# A minibinder on the helix and loops of a head completion protein

The binder covered a stretch of helix on the target, a bacterial head completion protein, along with neighbouring loops. Lysine and arginine side chains surrounded the more hydrophobic middle of this surface.

Target sequence: MAYKSKYKVKNRKKYIGDPDKVVCRSLWERQVCKYFDSNRNIIRWGSEEVTIKYYSPIDKKMHRYYPDFIVEKINKNKEIETLLIEVKPYKQTLKPERKKKSKRTYLSECKTFEINSAKWKAAEEVAKRNDWKFVILSEKEIFPHK

Starting binder, a 76-residue minibinder: QADALSGWNHPFIIDLLEALAEDDDDSGEAEDILRIMRAARGASASERRRIRARFRDRILDLLARYFRRQRRRRRR

The predicted pose of the binder on its target:
């Protein structure tokens, strides 16, 4: 959240959009950018280049959400596929647990969980309409040996 | 589609309603729904899912009202 840094794209031909305007909002996102930039199975990629409209069940308003990445890659079957990607700690993809938390902290986490569920449902619907896949990457995928 | 997820299993909804029921300003609606959810613990899985779906919007409204009250109190 507090982290914000510009990412200098090395392989500019692979980038979708303006490669001079890439911003990473976490060290995990920077790691993913480095991977996409250098990996030969990645055909094209973009950071925050897709806009998803979703309905928030909390304030009952339409909002915009920008998934962390879109990537076109060669999969293990040598087929080209496009992924819409959200980067999120694994724990934040799970339902909040009540224990050891104040009421306010717990209810705030429940609110965030509902907002994220609405975002990700909308992203999955957009992905389906475009013959893309929506994927959430956690530390388990980004740092698989830890 | 893999949205069989997940959000709302019966233990989670009970925990959420218990926290909401601690709110003096809810006029007892959280407690009424909590009583219904507790009574359904012994029901079949499909019955529990149906009851959770039936009350989902009301439970979300209670959560939204909690945060609206928090914003009002900070604006005084």
């Amino acid at each position: 959240m507090a982290y914000k840094s510009k990412y200098k794209v090395k392989n500019r031909k692979k980038y979708i959009g303006d490669p001079d305007k890439v911003v990473c909002r976490s060290l995990w996102e920077r790691q993913v950018c480095k991977y996409f930039d250098s990996n030969r199975n990645i055909i094209r990629w973009g950071s925050e280049e897709v806009t998803i409209k979703y309905y928030s069940p909390i304030d009952k308003k339409m909002h915009r959400y920008y998934p962390d990445f879109i990537v076109e890659k060669i999969n293990k079957n040598k087929e080209i596929e496009t992924l819409l990607i959200e980067v999120k700690p694994y724990k934040q993809t799970l339902k909040p647990e009540r224990k050891k938390k104040s009421k306010r902290t717990y209810l705030s986490e429940c609110k965030t969980f509902e907002i994220n569920s609405a975002k990700w449902k909308a992203a999955e619907e957009v992905a389906k309409r475009n013959d893309w896949k929506f994927v959430i990457l956690s530390e388990k995928e980004i740092f698989p040996h830890k | 589609q893999a949205d069989a997820l997940s959000g709302w299993n019966h233990p989670f909804i009970i925990d959420l309603l218990e926290a909401l029921a601690e709110d003096d300003d809810d006029s007892g609606e959280a407690e009424d729904i909590l009583r219904i959810m507790r009574a359904a613990r012994g029901a079949s899985a499909s019955e529990r899912r149906r009851i959770r779906a039936r009350f989902r919007d009301r439970i979300l409204d209670l959560l939204a009202r909690y945060f609206r009250r928090q914003r009002r109190r900070r604006r005084r």

Nothing was measured at the bench: all structures and effects on binding were computed. Each design was built on and compared with the best so far, called the parent. At the start, binder helices 1 and 3 lay against target Leu107 and Cys110 and reached outward to charged residues.

## Helix 1 and the loop before it

The change p.Asn9Met seemed to diminish predicted affinity. Binder Asn9 had rested against target Lys95, which methionine only grazed. A short polar side chain may have suited this charged edge better.

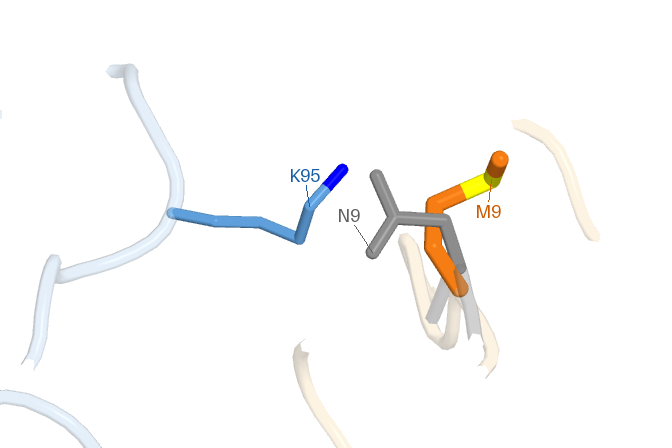
The change p.Asn9Met beside target Lys95, with the old side chain gray, the new one orange and target residues blue. Each close-up shows one of several predicted models, with close polar atoms joined by dashes; a bond that most other predictions lack is treated as absent in the text.

After p.Leu16Ile, the modelled binder likely bound more loosely. Position 16 still met target Cys110 but lost its backbone hydrogen bond to target Tyr106, which now touched binder Asp15. Isoleucine branches close to the backbone and may have disturbed the local fit.

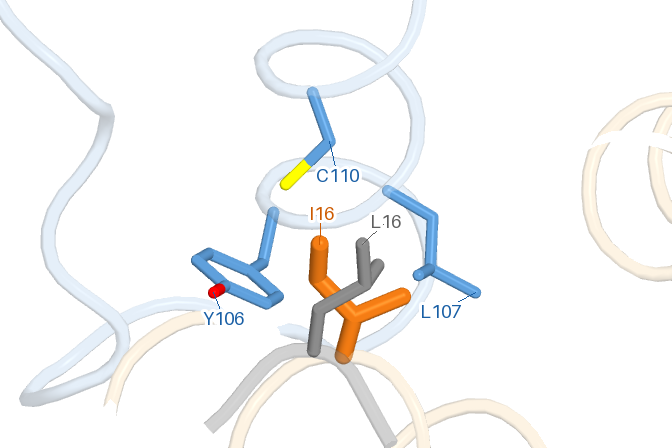
The change p.Leu16Ile with target Tyr106, Leu107 and Cys110.

Compared with the parent, the binder carrying p.Ser6Asp showed essentially no change in predicted affinity. The loop serine had only brushed target Lys95, and aspartate found no lasting partner. The starting design remained the parent.

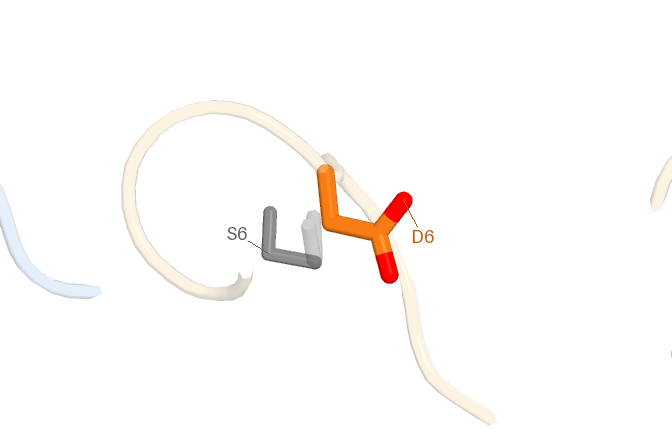
The change p.Ser6Asp, with no target residue near enough to draw.

## The face around target Arg104 and Leu107

The computed outcome of p.Gln70Asp for target engagement was no real change. On helix 3, aspartate turned a glancing contact with target Arg104 into a salt bridge. Exposed ion pairs often gain little over contact with water, which may explain why the design was not kept.

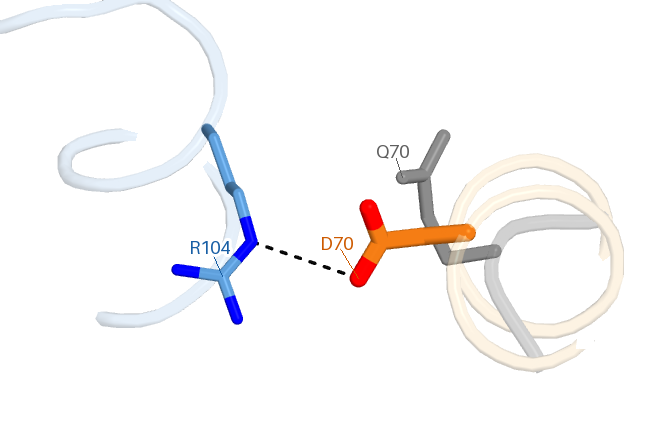
The change p.Gln70Asp beside target Arg104.

The design with p.Tyr66His was flagged as probably looser than the parent in the prediction. Tyrosine on helix 3 had spanned target Lys103 and Leu107, whereas the smaller histidine held only Leu107. The larger ring apparently helped by covering the lysine's hydrocarbon stem.

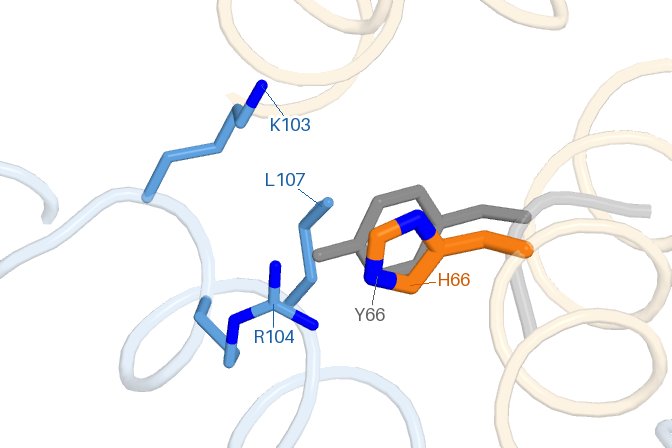
The change p.Tyr66His with target Lys103, Arg104 and Leu107.

The combination p.Ala2Val + p.Leu63Asn + p.Phe67Trp seemed to diminish predicted affinity sharply, and the complex could not be modelled reliably. Binder Ala2 had been free of stable contacts, but Leu63 had sat against target Leu107, Cys110 and Lys111, and Phe67 against Leu107, Ser108 and Lys111. A polar amide or a bulkier ring could have upset this hydrophobic centre, though neither was tested alone.

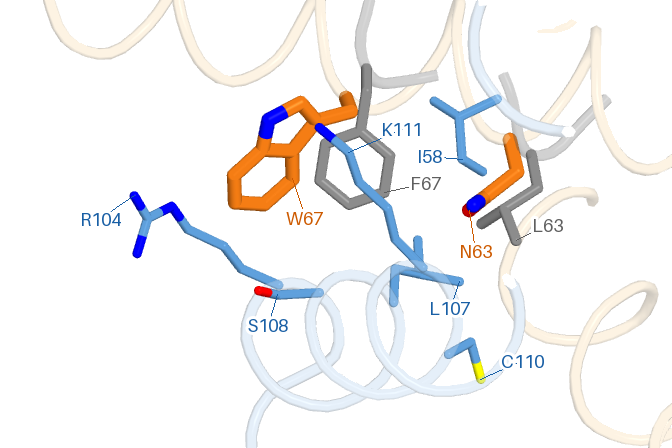
The changes p.Leu63Asn and p.Phe67Trp among target Ile58, Arg104, Leu107, Ser108, Cys110 and Lys111.

After p.Ala19Tyr, the binder was predicted to bind far more loosely, with no dependable placement on the target. The alanine methyl on helix 1 had nestled against target Tyr106 and Leu107, where there was probably no room for a ring.

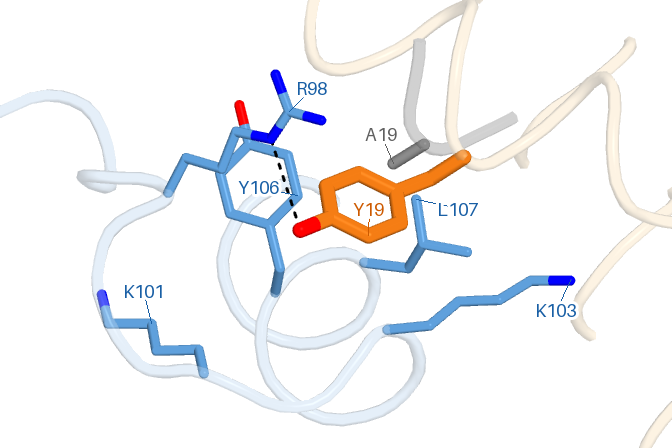
The change p.Ala19Tyr near target Arg98, Lys101, Lys103, Tyr106 and Leu107.

Relative to the parent, p.Asp15Glu + p.Asp23Arg + p.Phe67Tyr showed a loss of predicted affinity. Binder Glu15 stayed against target Arg98, loop position 23 lost its faint touch on Lys103, and the binder's Ala19 backbone gained a hydrogen bond to that lysine. Tyr67 kept target Lys111 but left Leu107 and Ser108, a plausible cost that was not isolated.

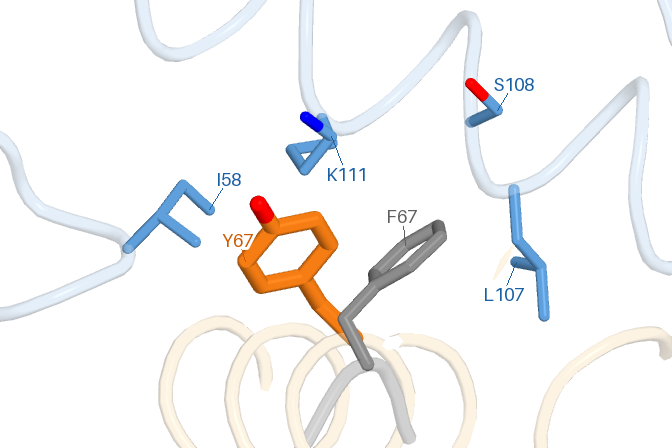
The change p.Phe67Tyr with target Ile58, Leu107, Ser108 and Lys111.

The computed outcome of p.Phe12Leu + p.Glu22Leu + p.Leu63His was a large loss, with no trustworthy binding arrangement. The design replaced the ring over target Lys95, Pro96 and Cys110, removed the acid paired with Arg98, and put a polar ring beside Leu107. Any of these could have contributed, and the parent was still the starting design.

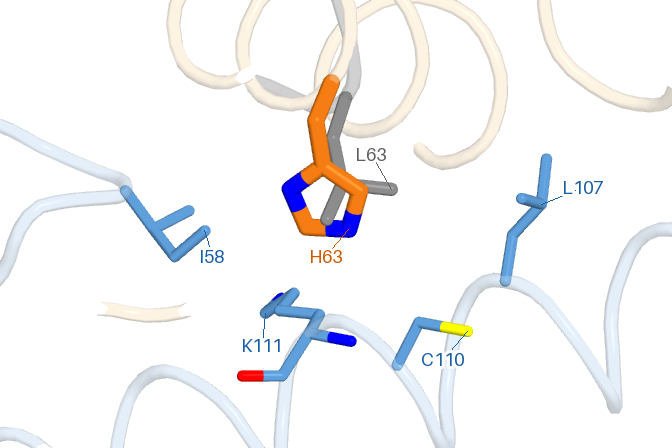
The change p.Leu63His, laid onto the parent's pose, with target Ile58, Leu107, Cys110 and Lys111.

## The target loops at Pro57 and Arg98

The design with p.Asp57Gln was flagged as probably tighter than the parent in the prediction. Aspartate on helix 3 had made no lasting contact, while glutamine hydrogen-bonded to the backbone of target Pro57, and binder Leu60 settled against the same proline. Glutamine is longer and can donate a hydrogen bond, which probably let it engage this loop. This design became the parent.

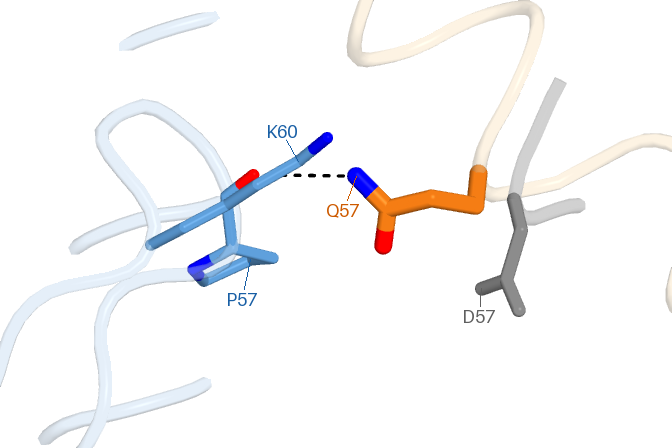
The change p.Asp57Gln with target Pro57 and Lys60.

The change p.Glu22Trp seemed to diminish predicted affinity. The binder's loop glutamate had formed a salt bridge with target Arg98, whereas tryptophan merely skimmed Lys103. Aromatic bulk appeared to be a poor substitute for negative charge here.

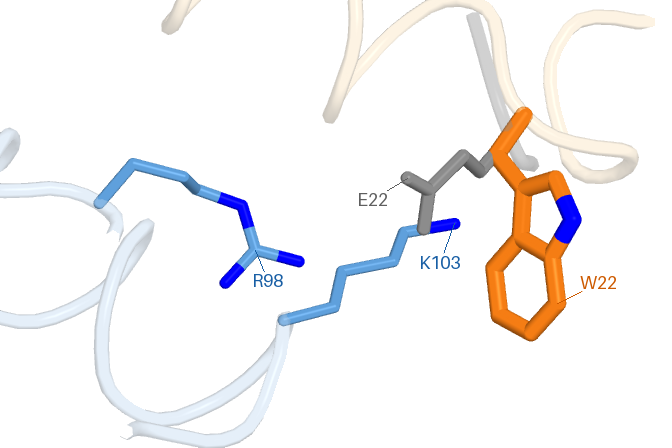
The change p.Glu22Trp with target Arg98 and Lys103.

After p.Trp8Ser + p.Asp15Glu + p.Gln70Asp, the modelled binder likely bound tighter. Serine gave up the tryptophan's hydrogen bond and packing with target Glu114 and only brushed Lys95. Binder Glu15 kept its contact with target Arg98, hydrogen-bonded to that residue's backbone and reached Tyr106. Binder Asp70 paired with target Arg104, which binder Tyr66 now also touched.

No single change could take the credit: Asp70 alone had been neutral, and Glu15 had earlier appeared in a design predicted to be weaker. All three were carried forward in the new parent.

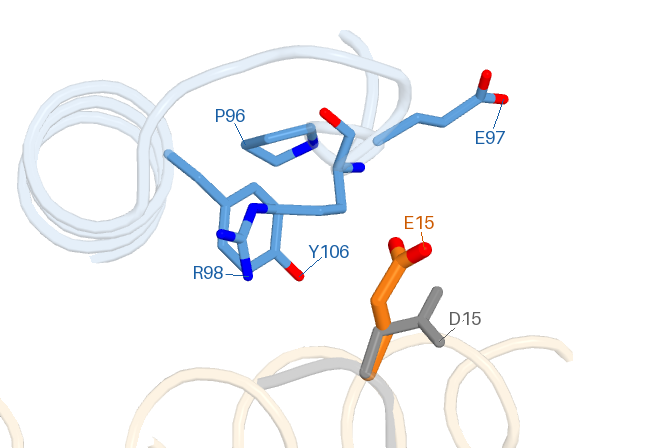
The change p.Asp15Glu with target Pro96, Glu97, Arg98 and Tyr106.

## Along the target helix from Arg104 to Glu114

Against this parent, p.Phe12Leu + p.Glu22Tyr + p.Phe67Leu showed a large loss of predicted affinity. Binder Leu12 retained target Lys95, Pro96 and Phe113 but fell short of Cys110. Tyr22 lost both the salt bridge to target Arg98 and the backbone hydrogen bond to Lys103, while Leu67 kept its partners. Binder Asp70 packed closer to target Arg104, but Asn9 left Lys95 and Glu15 left Arg98. The losses suggested a loosened helix 1 side, without singling out a cause.

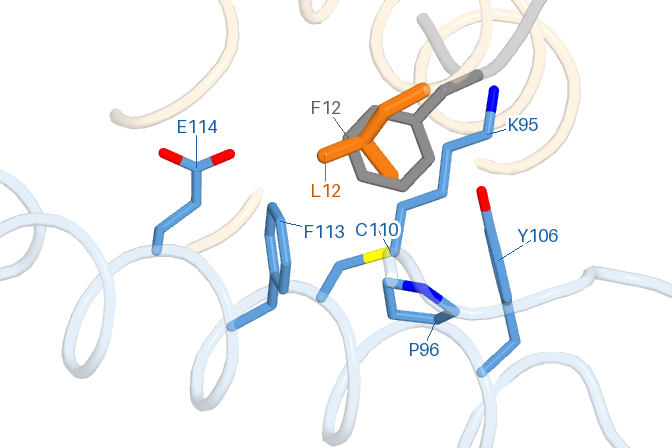
The change p.Phe12Leu with target Lys95, Pro96, Tyr106, Cys110, Phe113 and Glu114.

The computed outcome of p.Leu63Phe was a large loss of engagement. The ring kept leucine's partners and added target Ile58. However, the hydrogen bonds from binder Leu16 to target Tyr106 and from binder Gln57 to target Pro57 vanished, as did binder Leu60's contact with target Glu114. The extra bulk probably wedged the surfaces apart.

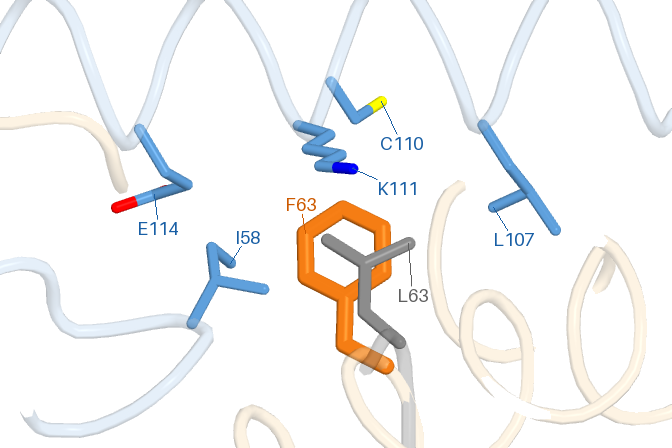
The change p.Leu63Phe with target Ile58, Leu107, Cys110, Lys111 and Glu114.

The design with p.Asn9Asp + p.Asp61Glu + p.Leu63Tyr was flagged as probably far looser, and its predicted placement was unreliable. In the parent, binder Asn9 had touched target Lys95 and binder Asp61 had paired with target Lys60. Given the phenylalanine result, tyrosine at 63 was the leading suspect, though the other changes could not be cleared.

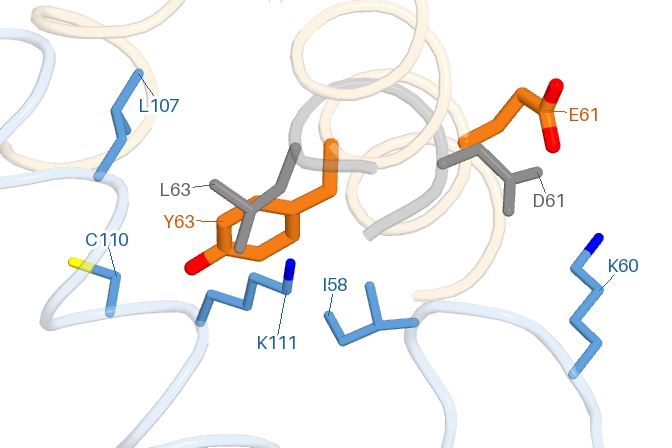
The changes p.Asp61Glu and p.Leu63Tyr with target Ile58, Lys60, Leu107, Cys110 and Lys111.

The combination p.Ala2Asn + p.Phe67Met + p.Asp70Ser seemed to leave predicted affinity intact. Binder Asn2 grazed target Ser117, and flexible Met67 preserved the contacts with Leu107, Ser108 and Lys111. Ser70 replaced the salt bridge to target Arg104 with side-chain and backbone hydrogen bonds. The parent was retained.

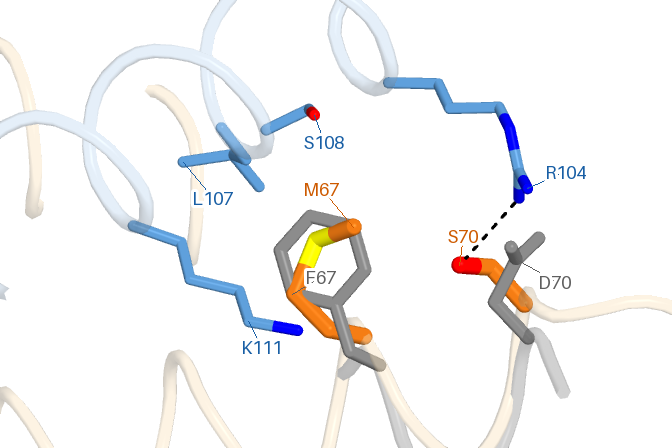
The changes p.Phe67Met and p.Asp70Ser with target Arg104, Leu107, Ser108 and Lys111.

After p.Arg74Gln, the modelled binder likely bound as before. Glutamine removed a positive charge near target Arg104 and made only slight contact. The repulsion was perhaps already screened by water, and the change was not kept.

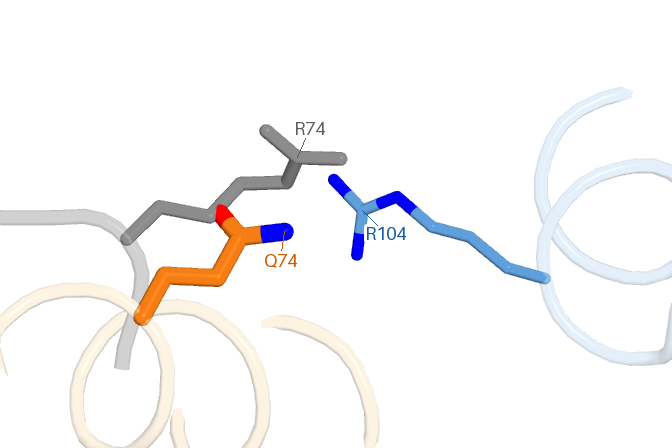
The change p.Arg74Gln beside target Arg104.

## The whole interface

The best design carried p.Trp8Ser + p.Asp15Glu + p.Asp57Gln + p.Gln70Asp. It was predicted to bind far better than the start, with a confidently modelled interface.

Final binder: QADALSGSNHPFIIELLEALAEDDDDSGEAEDILRIMRAARGASASERRRIRARFRQRILDLLARYFRRDRRRRRR

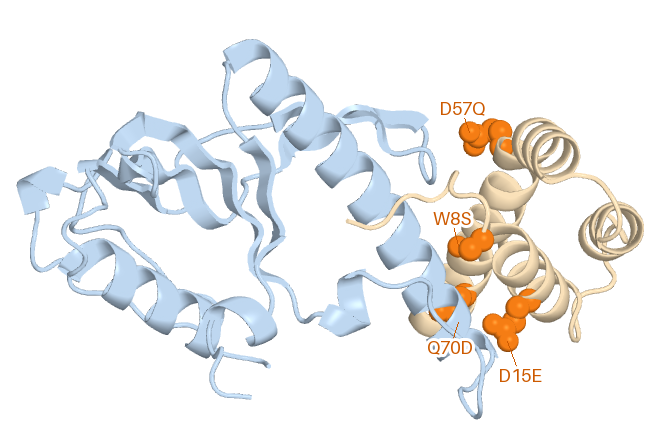
The final complex, with the target pale blue, the binder pale orange and side chains differing from the start as orange spheres.

The predictions favored a closely fitted hydrophobic centre over target Tyr106, Leu107 and Cys110: a small alanine at binder position 19, leucines at 16 and 63, and tyrosine at 66. Every design that replaced Leu63 or Phe12 fared far worse, although Phe12 was never changed alone. Position 67 suited phenylalanine and accepted methionine in one combination.

Around that centre, the predictions favored polar binder residues with specific partners: Gln57 for the backbone of target Pro57, Glu22 for Arg98 and Asn9 for Lys95. Glu15 and Ser8 were supported only as part of a combination, while positions 6, 70 and 74 tolerated the substitutions tried. The changes to avoid were rings at 19 or 63, isoleucine at 16, a smaller ring at 66, methionine at 9 and loss of the acid at 22.